Side-Chain Changes in a Minibinder Against a Borreliaceae Ribonucleoprotein

The starting design is a helical minibinder of 86 residues, modelled with its first helix lying across a loop-rich surface of a ribonucleoprotein from Borreliaceae. All structures and binding effects described here are computed, and none has been measured.

Target sequence: MLGDRYILVVYASKTGNIERFIAKTGLKDTFRIVTGSEIVNRPYVLLTYTISFGKVPSEVENFLKHNFKLMVGVAGSGNRNWGDSFCNAVNLIRNEYNVEEILKFELSGTSHDVESFVERIKNEALRVK

Starting binder sequence: NPSASNWTPEEYIMFLMDKIGMVELYGEGRMSEEELFENLADNPELLDPLERGLEIALRKASDPARRRALRRVIELIEEVRRAKAQ

The predicted pose of the binder on its target:
Amino acid sequence: MLGDRYILVVYASKTGNIERFIAKTGLKDTFRIVTGSEIVNRPYVLLTYTISFGKVPSEVENFLKHNFKLMVGVAGSGNRNWGDSFCNAVNLIRNEYNVEEILKFELSGTSHDVESFVERIKNEALRVK
Amino acid sequence: NPSASNWTPEEYIMFLMDKIGMVELYGEGRMSEEELFENLADNPELLDPLERGLEIALRKASDPARRRALRRVIELIEEVRRAKAQ
């Protein structure tokens, strides 16, 4: 456990769901997008929410303009009440940047979602070595 | 009250839909009462519109398990209000 490596998780959160999810994971190597002008210098997995009507949040779009080359995967939180728009930001980002979808989960995630995400983040660290 | 919020209309809808989604997860046994309570407490400005919607949903629901879950969420909203009033 302590000797495991985890890839950097870069995240955005508006309603607190992703913040709560990140806290439940216990992951330490995390970085929050605030404006999108931030710069990262390491490979990372993006964890984003979807804005209403199935769109990528503006701060995430802005971040990716400058940081897309080091993104190795994308995950997202959504709300199933949006139907076909559920986690659509993940779909848009995956398709535009040709990166792997890591996980889609609802709201702040279940314990199963947390466990799945941590395993995927560990596996991604092995790949980038 | 949404007029007191910094949120855009899209953001307001998203926040409210989040609470509705949390209630649904609770009713499915996928969210604990404690997690729901804390989530509701994060946005006290949404308690009134959420409660109004839950009361409408309760009047329309026929399934006993769904009715029990809706009543419990309405009770949790009041518990959040009491906790905030201290």
């Amino acid at each position: 456990m302590l000797g495991d490596r985890y890839i950097l998780v870069v995240y955005a959160s508006k309603t607190g769901n992703i913040e709560r999810f990140i806290a439940k994971t216990g992951l330490k190597d995390t970085f929050r997008i605030v404006t999108g002008s931030e710069i990262v210098n390491r490979p990372y997995v993006l964890l984003t929410y979807t804005i209403s009507f199935g769109k990528v949040p503006s701060e995430v779009e802005n971040f990716l303009k400058h940081n897309f080359k080091l993104m190795v995967g994308v995950a997202g939180s959504g709300n199933r009440n949006w139907g076909d728009s559920f986690c659509n930001a993940v779909n848009l980002i995956r398709n535009e940047y040709n990166v792997e979808e890591i996980l889609k989960f609802e709201l702040s995630g279940t314990s199963h979602d947390v466990e799945s995400f941590v395993e995927r983040i560990k596996n991604e660290a092995l790949r980038v070595k | 009250n949404p007029s007191a919020s910094n949120w855009t209309p899209e953001e307001y809808i998203m926040f409210l839909m989040d609470k509705i989604g949390m209630v649904e997860l609770y009713g499915e046994g996928r969210m604990s009462e404690e997690e729901l309570f804390e989530n509701l407490a994060d946005n006290p400005e949404l308690l009134d519109p959420l409660e109004r919607g839950l009361e409408i949903a309760l009047r329309k629901a026929s399934d006993p398990a769904r009715r029990r879950a809706l009543r419990r969420v309405i009770e949790l909203i009041e518990e959040v209000r009491r906790a905030k009033a201290q």

Along that helix, binder E11, M14 and F15 gather around target K14, while binder I13 and M17 rest against target W82. Farther on, binder M22 and L25 meet target L107. The second helix adds salt bridges from E35 and D42 to target K24 and R20, respectively. Each design below alters the best binder so far, called the parent.

The first design carries M17->N. The methionine lies against target N81 and W82, and its backbone hydrogen-bonds to target N79. Predicted affinity falls. The variant cannot be placed reliably, but a short, polar amide is probably a poor substitute for methionine against a tryptophan ring.

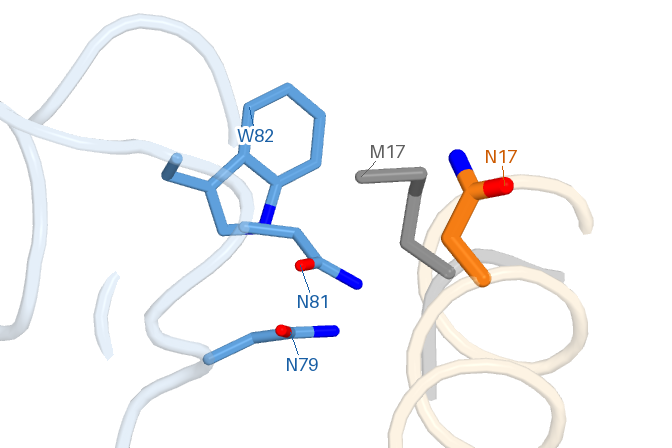
Binder M17->N beside target N79, N81 and W82, with the old side chain gray, the new one orange and target residues blue. Throughout, dashed lines are the polar contacts of just the one model drawn; a bond that most other predictions lack is treated as absent in the text.

G21->F puts a ring on the first helix, where glycine only grazes target N79, N81 and L107. Predicted affinity is about the same, and the parent stays. The phenylalanine contacts those residues and target E106, which suggests that filling this space is not enough in itself.

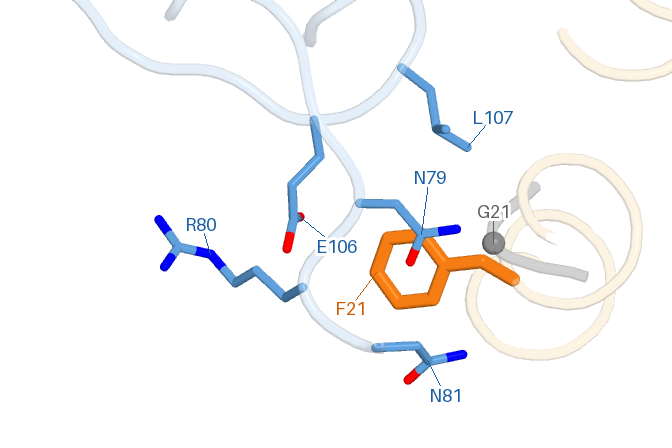
Binder G21->F with target N79, R80, N81, E106 and L107.

I13->K replaces the isoleucine that leans on target W82. The modelled interaction gets much weaker, and no dependable binding arrangement emerges. A likely cost is the exchange of a branched hydrocarbon for a charged side chain that prefers water.

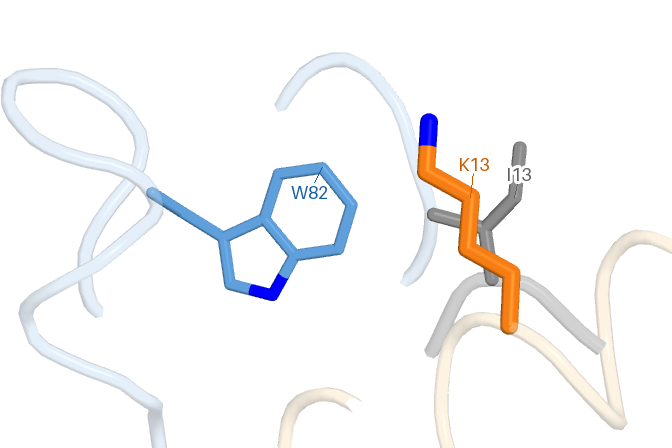
Binder I13->K beside target W82.

In D18->T, the original aspartate hydrogen-bonds to target T15 and N17 from the middle of the first helix. The predicted effect is strongly negative. The binder's position becomes uncertain, so new contacts cannot be assigned, but this polar site may need the hydrogen-bonding geometry of a carboxylate.

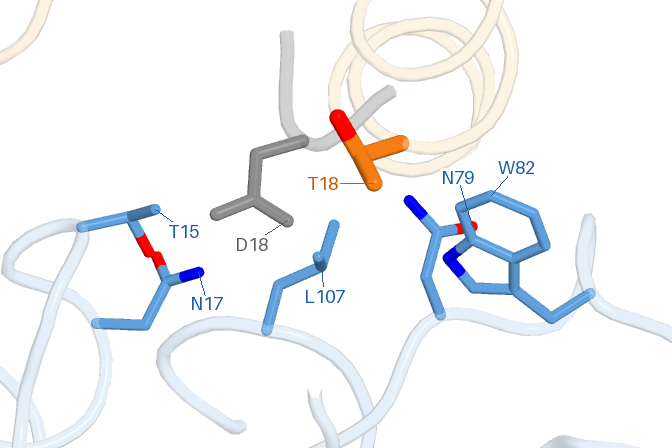
Binder D18->T, overlaid on the parent's pose, with target T15, N17, N79, W82 and L107.

E10->H alters a glutamate early in the first helix that just brushes target I51, S52 and F53. Predicted affinity falls sharply, and the complex is no longer modelled with confidence. The glutamate's light contacts do not explain so large a loss.

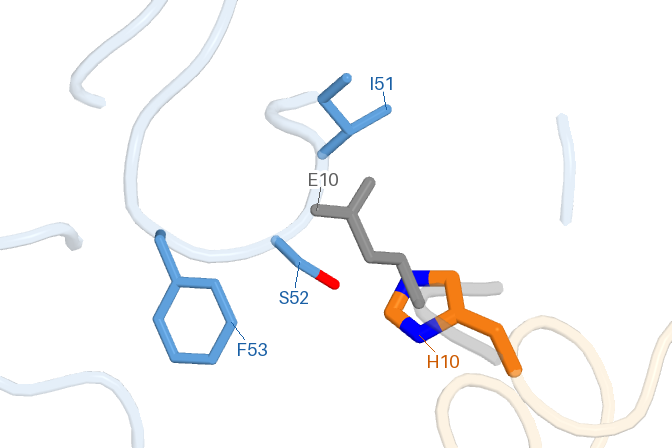
Binder E10->H near target I51, S52 and F53.

G21->R returns to the glycine at the fringe of target N79, N81 and L107. Predicted affinity rises greatly, and this design becomes the parent. The arginine lies along target N79 and L107 and forms a salt bridge with target E106. Elsewhere, binder W7 settles on target K14 and T15, and binder E10 on target I51. Because phenylalanine brings the same distant shifts without benefit, the charge pair is the likeliest source of the gain.

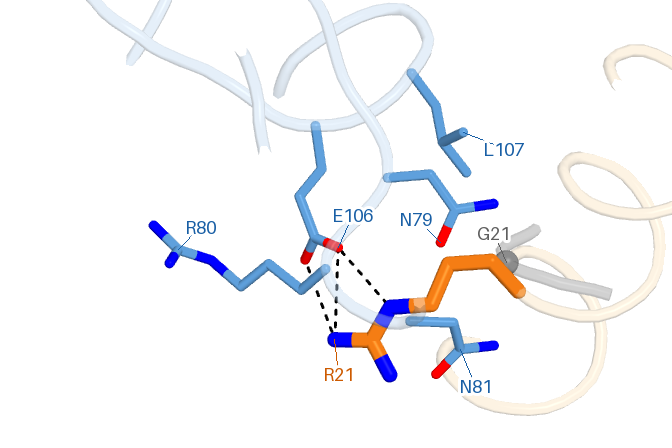
Binder G21->R with target N79, R80, N81, E106 and L107.

The next design combines M14->Q, D18->Y, L25->M and R30->Q. In the parent, M14 touches target T15, Y49 and I51, and D18 hydrogen-bonds to target N17 and N79. Binder L25 skims target E106 and L107, while loop residue R30 pairs with that glutamate. The modelled interaction gets far weaker. Binder Q14 and Y18 find hydrogen bonds to the target backbone and M25 meets target L107, but Q30 holds no partner. The new bonds probably fail to repay the loss of a nonpolar side chain, the aspartate's bonds and a salt bridge, although these effects cannot be separated.

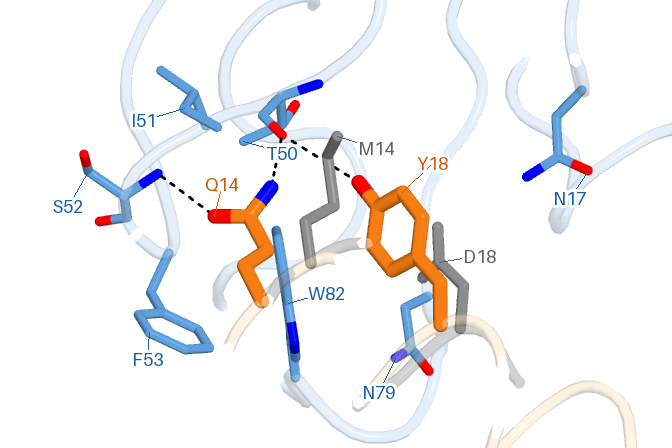
Binder M14->Q and D18->Y among target N17, T50, I51, S52, N79 and W82.

N6->G, M22->A, E24->Q and N39->Q come together. Binder N6, in a loop, has no lasting target contact, M22 lightly touches target L107, E24 hydrogen-bonds to target N81, and N39 in the second helix grazes target R20. The predicted effect is positive, and all four changes pass into the new parent. Binder Q39 hydrogen-bonds to target N17 and S108 and rests on target L107, while the other changed positions behave much as before. Glutamine's extra reach is a plausible explanation, though it is not tested alone.

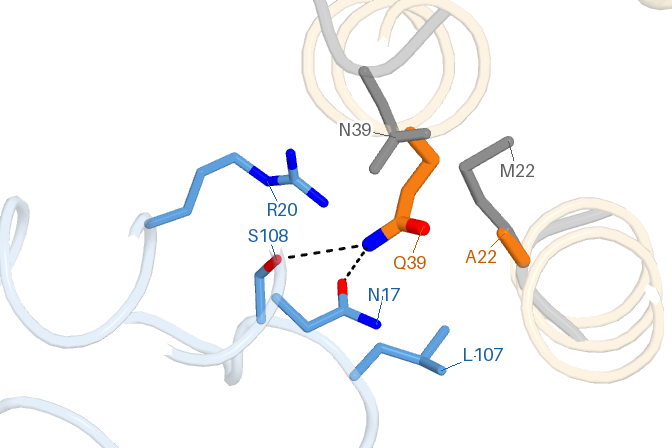
Binder N39->Q and M22->A with target N17, R20, L107 and S108.

Another design makes F15->A, I20->L, A22->Q and Q39->E. Binder F15 covers target T15, I20 and A22 sit at the margins of target N81 and L107, respectively, and Q39 links target N17 and S108. Predicted affinity falls steeply. Binder E39 keeps a bond to target S108 and pairs with target R20, but leaves target N17 and L107. That exchange, or the removal of the ring at position 15, may outweigh the new salt bridge.

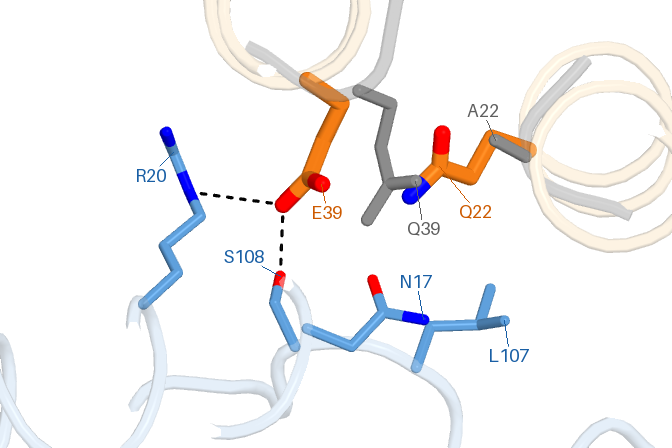
Binder Q39->E and A22->Q with target N17, R20, L107 and S108.

Y12->F, R30->E, E38->A and Q39->L form the next set. Binder Y12 has no stable partner on the target, R30 now only skims target E106, E38 lies against target R20, and Q39 bonds to target N17 and S108. The predicted effect is large and negative. Binder L39 touches target R20, but its side chain cannot hydrogen-bond. The lost bonds may be responsible, as may an acid at position 30 near the acidic target E106.

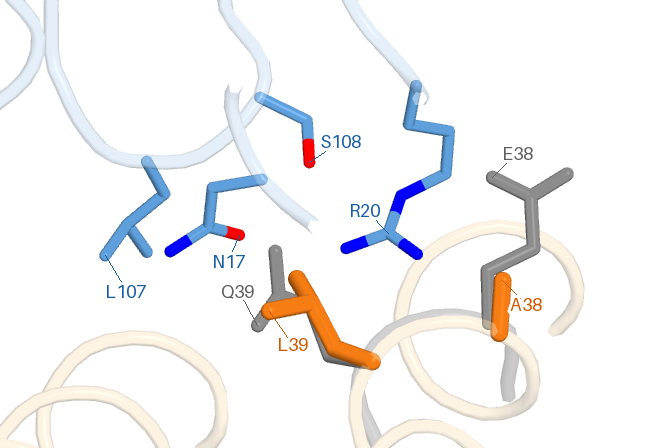
Binder Q39->L and E38->A near target N17, R20, L107 and S108.

E11->Y, F15->Q, L25->H and M31->V span the first helix and the following loop. Binder E11 forms a salt bridge with target K14, F15 contacts target T15, and L25 and M31 both brush target L107. The modelled interaction weakens greatly. Binder Y11 hydrogen-bonds to the backbone of target K14, and H25 to target E106, yet the salt bridge disappears and binder W7 and E10 lose their packing. Disruption around target K14 is a reasonable suspect.

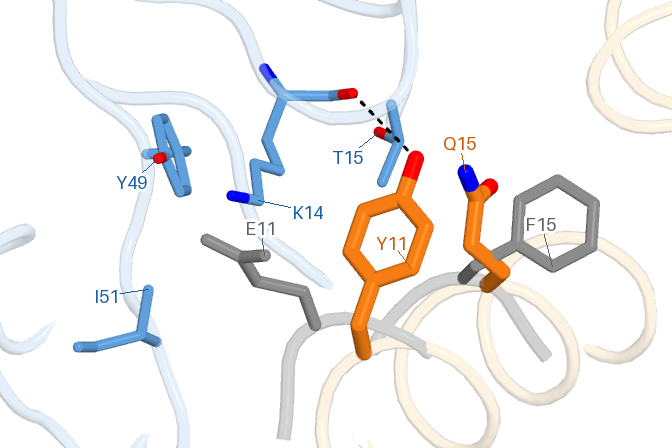
Binder E11->Y and F15->Q with target K14, T15, Y49 and I51.

M17->I, R21->F, Q24->E and I74->M are applied together. Binder M17 engages target N79 and W82, R21 pairs with target E106, Q24 bonds to target N81, and I74 in the fourth helix makes no regular contact. Predicted affinity falls a long way. Binder I17 still meets target W82, but the bonds to target N79 and N81 are gone, and F21 cannot form a salt bridge. Given the single changes at position 21, losing arginine probably contributes.

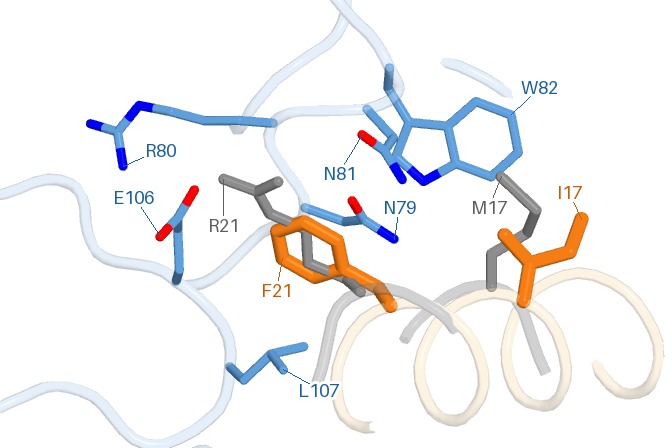
Binder R21->F and M17->I with target N79, N81, W82, E106 and L107.

A further design joins E11->T, M17->L, D18->F and Q39->Y. In the parent, E11 pairs with target K14, M17 rests on target W82, and D18 and Q39 both hydrogen-bond to target N17. The predicted effect is severely negative, with no trustworthy placement of the binder. Bulky rings may crowd the polar site around target N17, but no single change can be blamed.

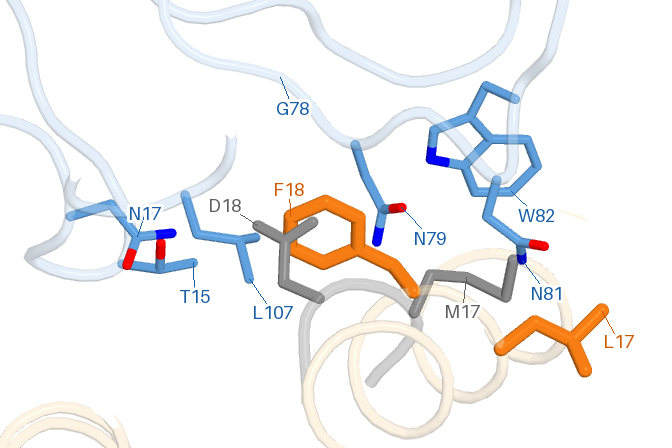
Binder D18->F and M17->L among target T15, N17, N79, W82 and L107.

K60->R exchanges basic residues in the third helix, where the lysine has no persistent target contact. Predicted affinity holds level, and the parent is kept. The arginine likewise finds no partner, as expected of a position outside the interface.

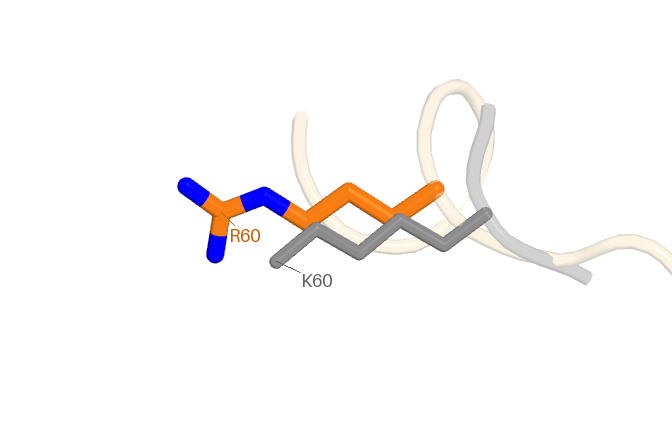
Binder K60->R, with no target residue near enough to draw.

W7->L, M14->Q, F15->Q and Q39->D are made in one design. Binder W7, in a loop, lies on target K14 and T15, M14 on target K14, Y49 and I51, and F15 on target T15, while Q39 bonds to target N17 and S108. The modelled interaction becomes much weaker. Binder L7 loses touch with the target, Q14 hydrogen-bonds to target T50 and S52, and D39 trades the glutamine's bonds for a salt bridge to target R20. Once again, new polar contacts seem unable to replace nonpolar packing and the existing bonds.

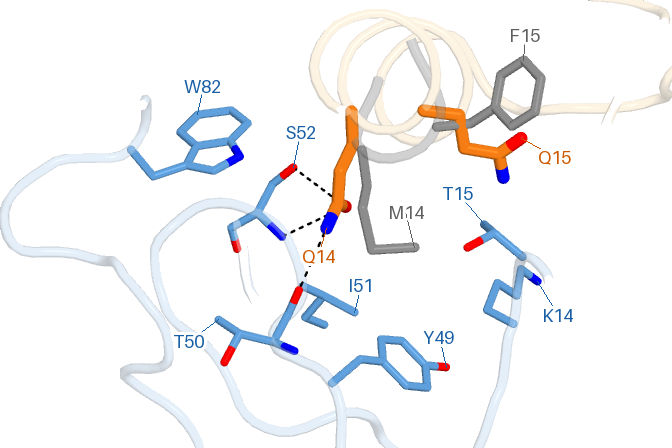
Binder M14->Q and F15->Q with target K14, T15, Y49, T50, I51 and S52.

K19->A removes a first-helix lysine whose positive charge sits close to that of target R20. Predicted affinity falls. The alanine makes no steady contact, and packing shifts, with binder W7, E10 and E11 losing contacts as M14 and F15 gain others. Relieving repulsion would ordinarily help, so the local contacts do not explain the result, and the lysine may instead influence how the helix sits.

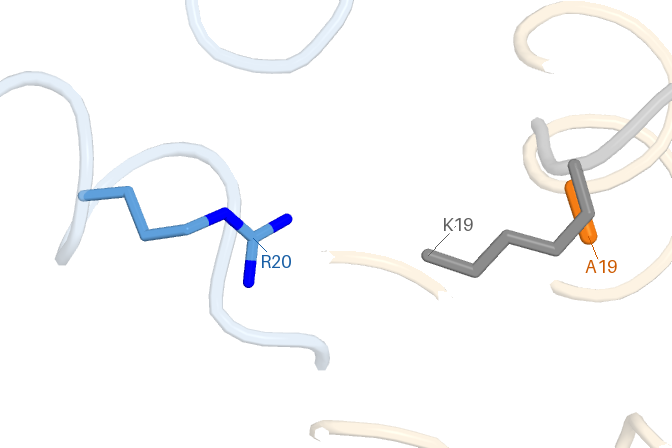
Binder K19->A beside target R20.

Y12->F, now alone, removes the hydroxyl from a first-helix tyrosine that does not regularly touch the target. The predicted effect is neutral, and the change is not retained. Phenylalanine also stays out of contact, so the hydroxyl appears dispensable.

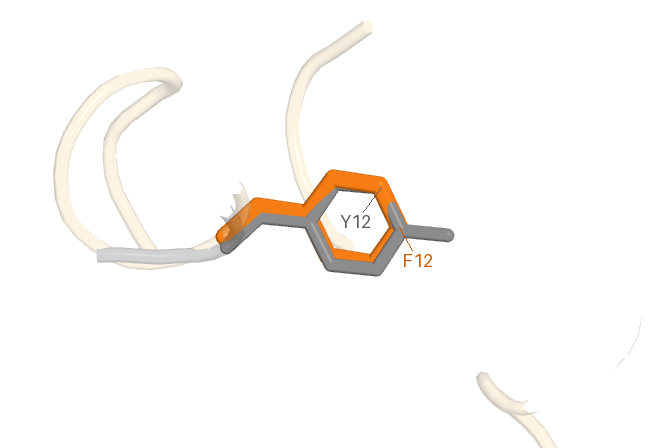
Binder Y12->F, with no target residue within drawing range.

E38->A, also alone, shortens the second-helix glutamate lying against target R20. The modelled interaction is about as strong as before, and the parent stands. Alanine scarcely reaches the arginine, implying that this contact matters little. With Y12->F and E38->A each tolerated, the loss in their shared design more likely comes from R30->E, Q39->L or both.

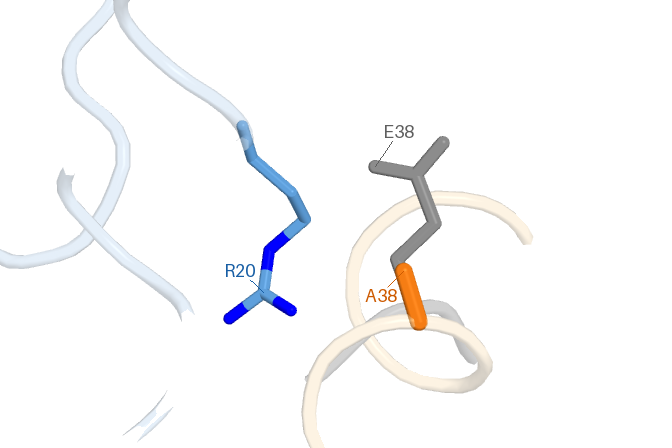
Binder E38->A beside target R20.

The best design overall carries N6->G, G21->R, M22->A, E24->Q and N39->Q. Its predicted affinity is far above that of the starting design, and its interface is modelled with confidence.

Final binder sequence: NPSASGWTPEEYIMFLMDKIRAVQLYGEGRMSEEELFEQLADNPELLDPLERGLEIALRKASDPARRRALRRVIELIEEVRRAKAQ

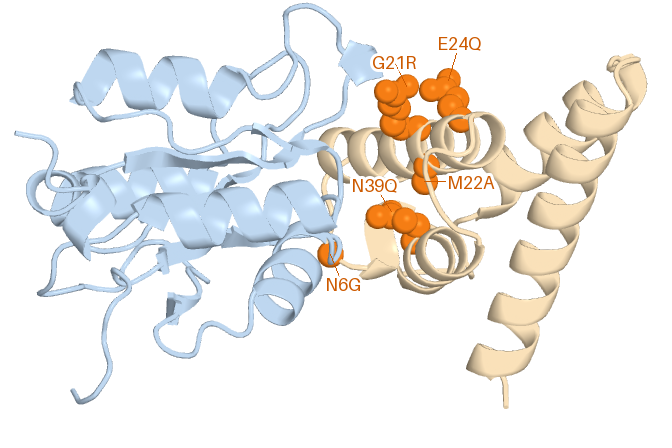
The final complex, with the target pale blue, the binder pale orange and side chains that differ from the start as orange spheres.

Against this target, the predictions favor a first helix that combines nonpolar packing with well-placed polar groups. Binder I13 and M17 supply hydrophobic surface for target W82, while binder W7, M14 and F15 cover the patch formed by target K14, T15, Y49 and I51. The clearest gain comes from arginine at position 21, within reach of target E106. The preferred design also keeps glutamate at 10, glutamate at 11 opposite target K14, aspartate at 18 between target N17 and N79, and lysine at 19. Glutamine at 39 appears to suit target N17 and S108, although the evidence there, as at positions 7, 11, 14 and 15, comes only from combined changes. The predictions argue against making the hydrophobic positions polar, replacing the acids at 10 and 18, or giving up established contacts merely to add a hydrogen bond or salt bridge elsewhere.